An arginine in a surface loop of the target, a NUDIX pyrophosphatase from Thermoplasmata, met both chains of the starting antibody Fv. The site also included neighbouring arginines, many acidic residues and a patch of valines and aromatic side chains on the strands. All structures and outcomes here came from computational prediction, and no affinity was measured.

Target sequence: MTDVVTAVVTDGMRVLLLKRGERVRTYRGRWACVSGYLEGNEDPLERAITEIEEETGLKKENITLLKKGEVVTYHDKQHGVFWRIHPFLFKTDTTDIEIDWEHTTHHWVSPDEMEQYNTVPKLQEIVSMLMKS

Starting Fv: VH: QVQLQESGPGLVKPSQTLSLTCTVSGYSVYHIRNINWIRQHPGKGLEWIGYIDDFLITYYNPSLKSRVTISRDTSKNQFSLKLSSVTAADTAVYYCARLTPYGSYWGQGTLVTVSS VL: DVVMTQSPLSLPVTLGQPASISCRSSQSLVNSEGKTFLEWFQQRPGQSPRLLIYGASNRASGVPDRFSGSGSGTDFTLKISRVEAEDVGVYYCYQFLYDSDTFGQGTKLEIK

Predicted structure:
């Protein structure tokens, strides 16, 4: 069982999607939200905040936690991994971001438009759960 | 500037496990999430050993897959290579390398000799 | 496995003259989005390898423009327009489209 965080960043109506680049092998070229591996007994919320800054340049003062979602599990048989995903929804006060070089581009996407994107597994389910008022 | 440095024993006896560490250092706004391990036998070309991804998924050279383990310890900015049941054929210079779209970062390489 | 075959394996060149190195892949290195997963590395004597060319034809940072790459699909070429003394070394093609990466055998470039 591998623990990861998924941090969905919203401007209030859209969510940030990042396209995974050519140098990554797992889900190469697929669209994801900010994500990261949990180590040891790390706090998932603090990991999510750290990953947001590292992947987008958005700092802690630019974001507000709106919701902690229920854990989602997924068995990736292709990679032989059982994911345990800790989802979070954050509101950003700015859409000016600087993606890291491990991603090729980014889009601000309404939840309705997400089906047009080849996303990592479970992402549409996670975003739908988090964006439900 | 990001720097990579391989470390570990230079001499390993046959049938033992070769164990190397790649330490990441230098100034960086972003942490290193993935690297390759590559080796070069004396007087020969480069051989890819394997790769570890940002989600800790590993990809291995099929010829080595049964004997190789690559891992990451992000708290120490380190990656590890373990190669079990070594023979003289595993004598090589071992490199860790981070490949980017615009360039590459390689350690200096460390020679591992397998000899009794 | 994808087999990467370089030609020639030994390349003596007169200083100031052009050099050309071929690399053939047993499988296409182009993905469904049209991206090419072929790179060239240089290894000078006593040094670690360094990236010269990525995406078959793009020079890596700091690489002189006398180096150029071309080709598509399965056939690729590295060219040096005018060989200089510091170009001595071994040149490798490399693919990473599939789950297992492969280097070519290497081409040793020497000044004769």
């Amino acid at each position: 069982m591998t623990d990861v965080v998924t941090a969905v960043v919203t401007d209030g109506m859209r969510v940030l999607l990042l396209k995974r680049g050519e140098r990554v092998r797992t889900y190469r070229g697929r669209w994801a939200c900010v994500s990261g591996y949990l180590e040891g007994n790390e706090d998932p919320l603090e990991r999510a905040i750290t990953e947001i800054e590292e992947e987008t340049g958005l700092k802690k003062e630019n974001i507000t936690l709106l919701k902690k979602g229920e854990v989602v599990t997924y068995h990736d048989k292709q990679h032989g991994v059982f994911w345990r995903i800790h989802p979070f929804l954050f509101k950003t006060d700015t859409t000016d971001i600087e993606i890291d070089w491990e991603h090729t581009t980014h889009h601000w996407v309404s939840p309705d438009e997400m089906e047009q994107y080849n996303t990592v597994p479970k992402l549409q389910e996670i975003v739908s759960m988090l964006m439900k008022s | 500037q990001v720097q990579l440095q391989e470390s570990g024993p230079g001499l390993v006896k046959p049938s033992q496990t070769l164990s190397l560490t790649c330490t990441v250092s230098g100034y960086s706004v972003y942490h290193i999430r993935n690297i390759n391990w590559i080796r070069q036998h004396p007087g020969k070309g480069l051989e890819w050993i394997g790769y570890i991804d940002d989600f800790l998924i590993t990809y291995y050279n099929p010829s080595l897959k049964s004997r190789v383990t690559i891992s990451r310890d992000t708290s120490k900015n380190q990656f590890s290579l373990k190669l079990s049941s070594v023979t003289a054929a595993d004598t090589a210079v071992y490199y860790c390398a981070r490949l980017t779209p615009y360039g590459s970062y390689w350690g200096q390489g460390t020679l591992v000799t397998v000899s009794s | 496995d994808v087999v990467m075959t370089q030609s020639p394996l030994s390349l003596p060149v007169t200083l100031g003259q052009p050099a050309s190195i071929s690399c053939r892949s047993s499988q296409s290195l182009v993905n469904s989005e049209g991206k090419t997963f072929l790179e060239w590395f240089q290894q000078r004597p006593g040094q670690s390898p360094r990236l010269l060319i990525y995406g078959a034809s793009n020079r890596a940072s700091g690489v002189p423009d006398r180096f150029s790459g071309s080709g598509s699909g399965t056939d690729f070429t590295l060219k040096i327009s005018r060989v200089e003394a510091e170009d001595v070394g071994v040149y490798y093609c490399y693919q990473f489209l599939y789950d297992s990466d492969t280097f070519g055998q290497g081409t040793k470039l020497e000044i004769k």

Residues were numbered sequentially along each chain, not by an antibody scheme.

## Heavy-chain P101→D

Heavy-chain P101→D, in CDR-H3, was predicted to be neutral. The proline had rested against target W101, whereas the aspartate formed a salt bridge with target R23 close to the negatively charged target E22. Attraction and repulsion may have cancelled out. The starting Fv remained the running best.

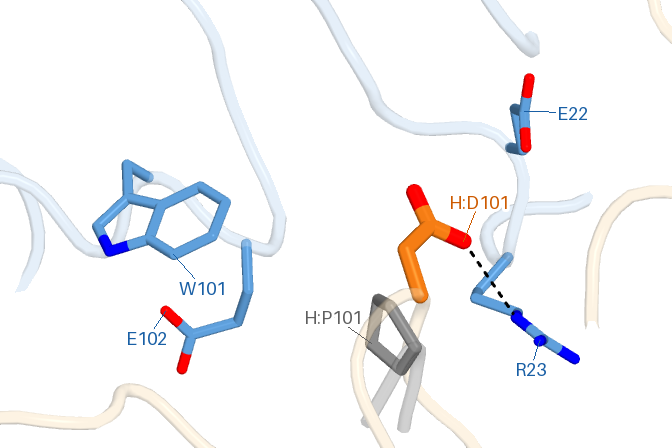
Heavy-chain P101→D, with the old side chain in gray, the new one in orange and target E22, R23, W101 and E102 in blue. These views use one predicted model apiece and draw its polar contacts as dashes; a bond that most other predictions lack is treated as absent in the text.

## Heavy-chain I57→D

Heavy-chain I57→D, in CDR-H2, gave a large predicted loss and was dropped. The isoleucine had packed against target T26, H79, V81 and W83. The mutant could not be placed reliably on the target, so its contacts were unknown, but burying a charge against this largely nonpolar patch was probably costly.

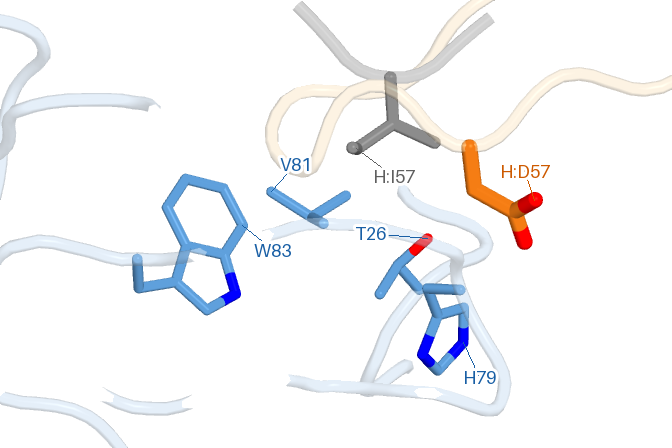
Heavy-chain I57→D with target T26, H79, V81 and W83.

## Heavy-chain Y30→R and R33→K

Predicted affinity increased with heavy-chain Y30→R and R33→K, both in CDR-H1, and this mutant became the running best. The tyrosine had lain against target E54. Its replacement formed salt bridges with target E39 and E42 and hydrogen-bonded to the backbone of target Y37, although it approached the positive target R47.

Heavy-chain R33 had paired with target E51, E54, E55, D100 and E102, while the lysine in this model simply packed against target V24 and E102. The new charge pairs may have outweighed those lost, but neither substitution was tested alone.

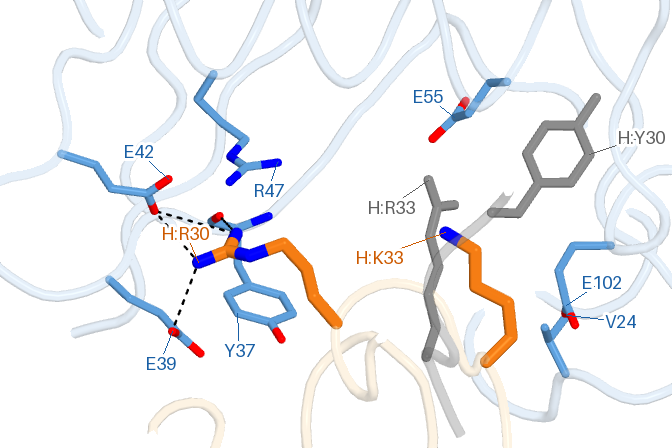
Heavy-chain Y30→R and R33→K with target V24, Y37, E39, E42, R47, E55 and E102.

## Light-chain F96→Y

Light-chain F96→Y, in CDR-L3, scored level with the running best and was not kept. Both residues leaned on target R23 and hydrogen-bonded through their backbone to target R28. The added hydroxyl found no evident partner.

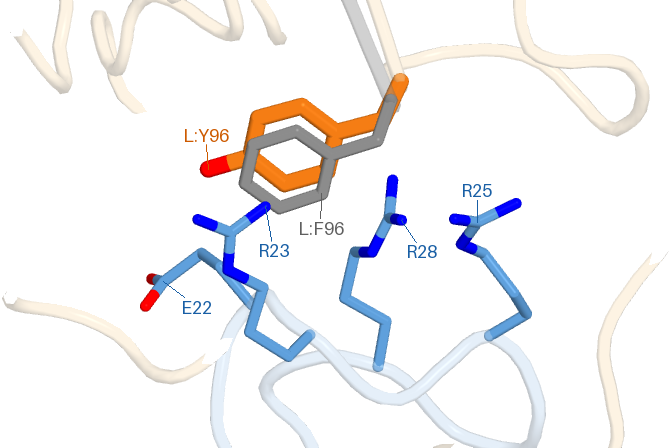
Light-chain F96→Y with target E22, R23, R25 and R28.

## Heavy-chain I57→R and light-chain F37→L

The mutant combining heavy-chain I57→R with light-chain F37→L, in CDR-L1, was expected to be a weaker binder and was set aside. The arginine hydrogen-bonded to the backbone of target H79 but gave up the isoleucine's contact with target T26. The smaller leucine still touched target E22 but no longer reached target R28. Either loss of packing could have been responsible.

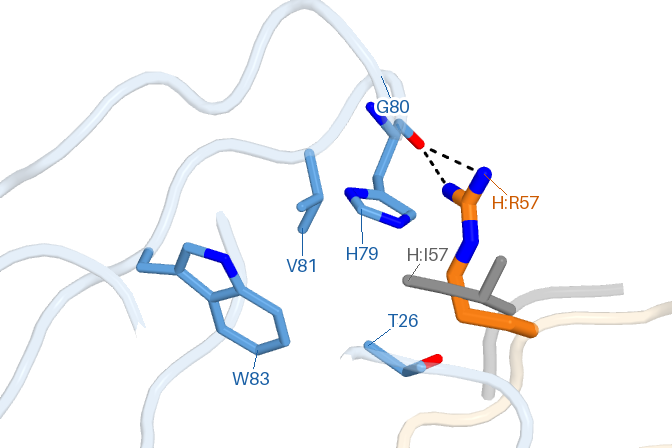
Heavy-chain I57→R with target T26, H79, V81 and W83.

## Heavy-chain H31→R

Heavy-chain H31→R, in CDR-H1, brought a predicted gain and was carried forward. Both side chains packed against target E54, so direct contacts did not explain the result, though a positive charge plausibly suited this acidic region. Elsewhere, heavy-chain I57 picked up target V81, and heavy-chain F55 exchanged contact with target T26 for target G36.

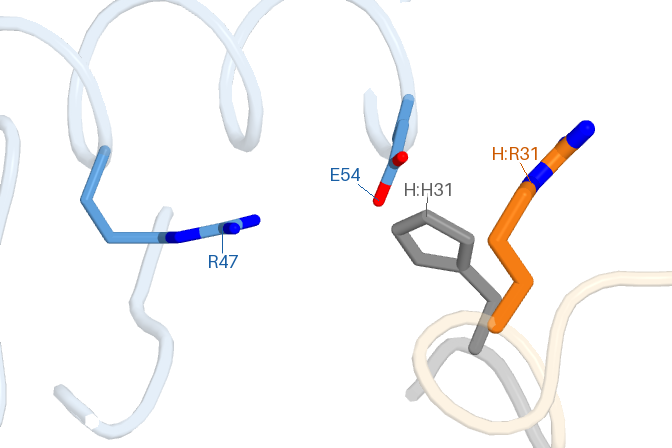
Heavy-chain H31→R with target R47 and E54.

## Heavy-chain Y59→F

Predicted affinity hardly moved with heavy-chain Y59→F, in CDR-H2, and the tyrosine stayed. Removing the hydroxyl eliminated hydrogen bonds to target T26 and H79, while the ring still lay against target R25. Those bonds apparently added little, perhaps because water could replace them.

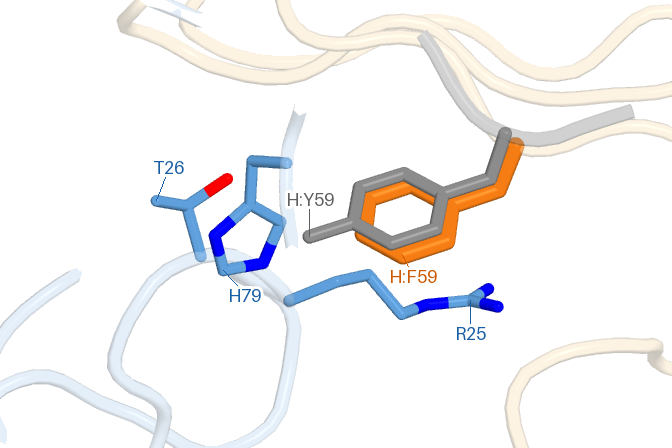
Heavy-chain Y59→F with target R25, T26 and H79.

## Heavy-chain L99→F and light-chain F96→Y

Together, heavy-chain L99→F, in CDR-H3, and light-chain F96→Y were predicted to be neutral, and neither was retained. Both positions contacted target R23 before and after, and the light-chain backbone kept its hydrogen bond to target R28. The extra bulk gained no new partners.

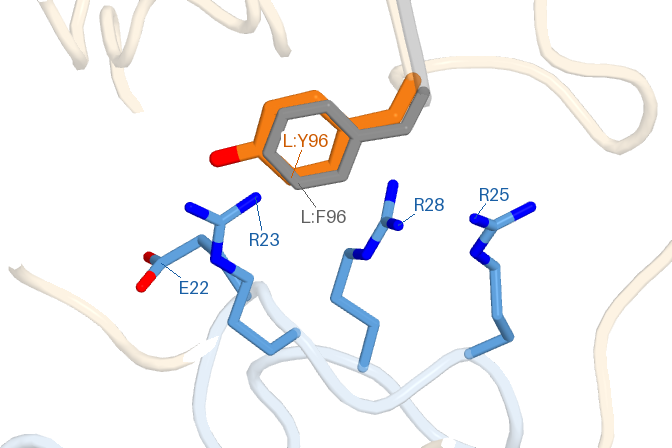
Light-chain F96→Y beside target E22, R23, R25 and R28.

## Heavy-chain N34→V and D54→S

The mutant carrying heavy-chain N34→V, in CDR-H1, and D54→S, in CDR-H2, scored above the running best and replaced it. The asparagine had only grazed target R23 and W101, whereas the valine settled against target V24. The serine gave up the aspartate's salt bridge with target R20 and just brushed target Y37, which neighbouring heavy-chain F55 now packed against.

Better nonpolar contact and less negative charge near an acidic surface could both have helped, but the two substitutions were not separated.

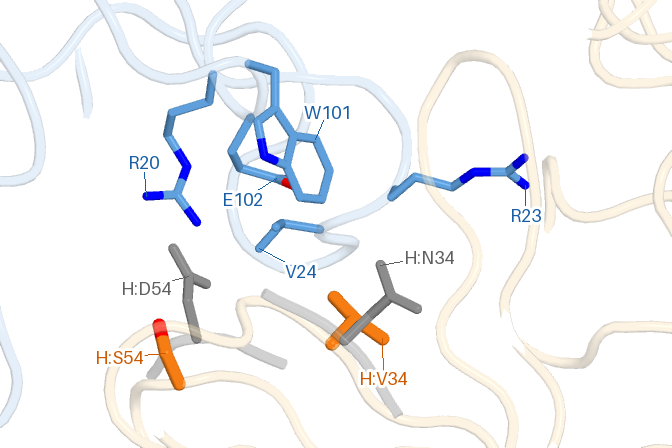
Heavy-chain N34→V and D54→S with target R20, R23, V24, W101 and E102.

## Heavy-chain F55→L

Heavy-chain F55→L, in CDR-H2, was predicted to be deleterious and was discarded. The phenylalanine had spanned target V4, S35, G36, Y37 and W83, of which the leucine reached only W83. A broad, flat ring seemed to cover these strands better, and new contacts elsewhere, including a salt bridge from heavy-chain R30 to target E51, did not compensate.

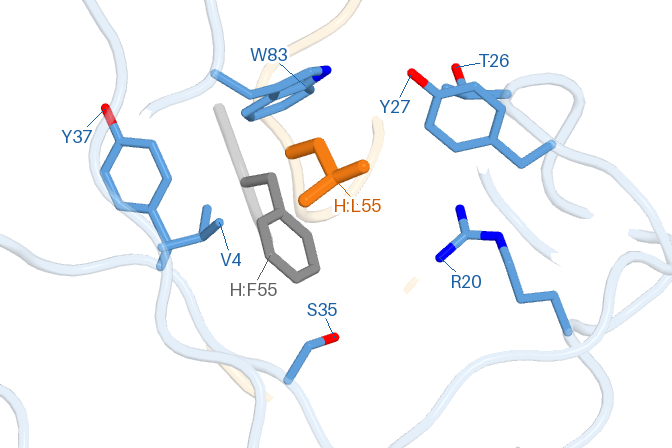
Heavy-chain F55→L with target residues including V4, S35, Y37 and W83.

## Heavy-chain T100→R and light-chain D99→W

Predicted affinity decreased sharply with heavy-chain T100→R, in CDR-H3, and light-chain D99→W, in CDR-L3, so neither was kept. The threonine's backbone had hydrogen-bonded to target R23, and the aspartate's to target R25. Their replacements packed against target W101 and R25, respectively, without those bonds. Heavy-chain R30 also switched its salt bridge from target E42 to E51. One or both bulky side chains may have displaced the loops.

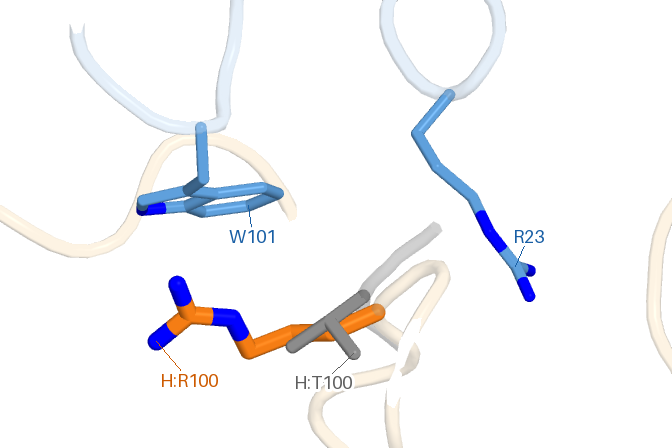
Heavy-chain T100→R with target R23 and W101.

## Heavy-chain R30→Y and light-chain E33→D

The reversion heavy-chain R30→Y, paired with light-chain E33→D in CDR-L1, scored far below the running best and was rejected. The tyrosine lay against target E53 and E54, abandoning the arginine's links to target Y37, E39 and E42. The aspartate, a methylene shorter than glutamate, lost the salt bridge to target K19. Each chain thus lost a charge pair, and either could have mattered.

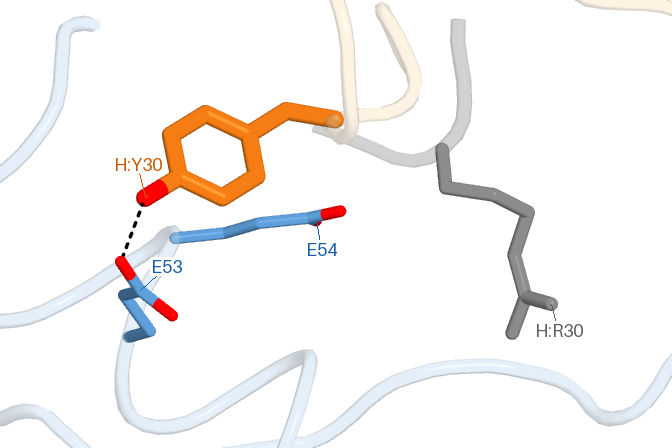
Heavy-chain R30→Y with target E53 and E54, the old binder superimposed on the new pose.

## Heavy-chain P101→L

Heavy-chain P101→L produced no clear predicted gain or loss, and the proline remained. Its packing against target W101 gave way to glancing contacts with target E22, W101 and T104. Since aspartate had also been tolerated earlier, this side chain probably contributed little.

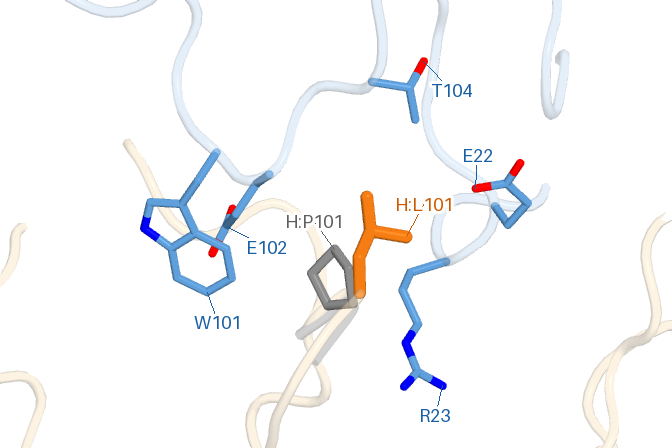
Heavy-chain P101→L with target E22, R23, W101, E102 and T104.

## Heavy-chain F55→W and I57→D

A large predicted loss followed heavy-chain F55→W and I57→D, leaving the running best unchanged. The tryptophan kept target V4, S35 and W83 but traded G36 and Y37 for R20 and T26. The aspartate hydrogen-bonded to target T26 and lost the isoleucine's packing against target V81 and W83. Its earlier effect alone suggested it could account for the loss, so the tryptophan's effect stayed unresolved.

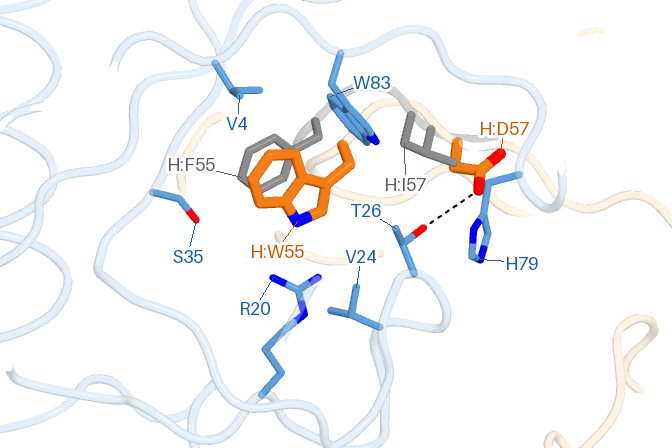
Heavy-chain F55→W and I57→D with target residues including V4, R20, T26, S35 and W83.

## The best design and the target's preferences

The best design carried heavy-chain Y30→R, H31→R, R33→K, N34→V and D54→S with an unchanged light chain. It was expected to be a far stronger binder than the starting Fv, and its interface was modelled with confidence.

Final Fv: VH: QVQLQESGPGLVKPSQTLSLTCTVSGYSVRRIKVINWIRQHPGKGLEWIGYIDSFLITYYNPSLKSRVTISRDTSKNQFSLKLSSVTAADTAVYYCARLTPYGSYWGQGTLVTVSS VL: DVVMTQSPLSLPVTLGQPASISCRSSQSLVNSEGKTFLEWFQQRPGQSPRLLIYGASNRASGVPDRFSGSGSGTDFTLKISRVEAEDVGVYYCYQFLYDSDTFGQGTKLEIK

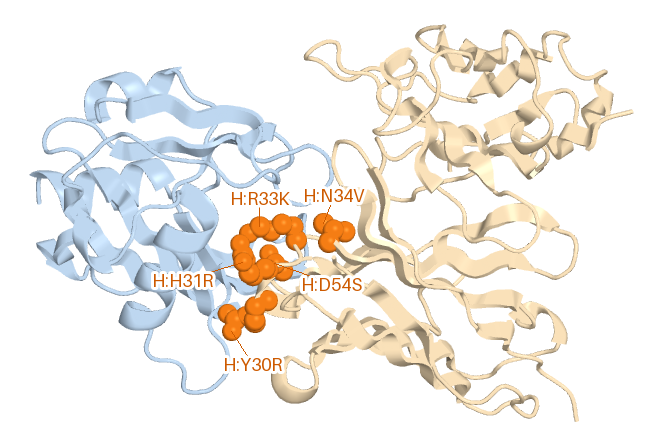
The final complex, with the target in pale blue, the binder in pale orange and side chains that differ from the start as orange spheres.

The predictions favored a positively charged CDR-H1 facing the target's acids. In the final model, heavy-chain R30 lay at target E39 and E42, heavy-chain R31 at target E54, and heavy-chain K33 formed salt bridges with target E55 and D100. Valine at heavy-chain 34 and serine at heavy-chain 54 were favored as a pair. Around target W83, the preference was for an aromatic ring at heavy-chain 55 and a nonpolar side chain at heavy-chain 57. Heavy-chain 59, 99 and 101 and light-chain 96 tolerated the substitutions tried without benefit.

The predictions argued most directly against aspartate at heavy-chain 57 and shrinking heavy-chain 55 to leucine. On the less certain evidence of paired substitutions, they also favored a glutamate at light-chain 33, long enough to reach target K19, and compact residues at heavy-chain 100 and light-chain 99 that preserved the backbone hydrogen bonds to target R23 and R25.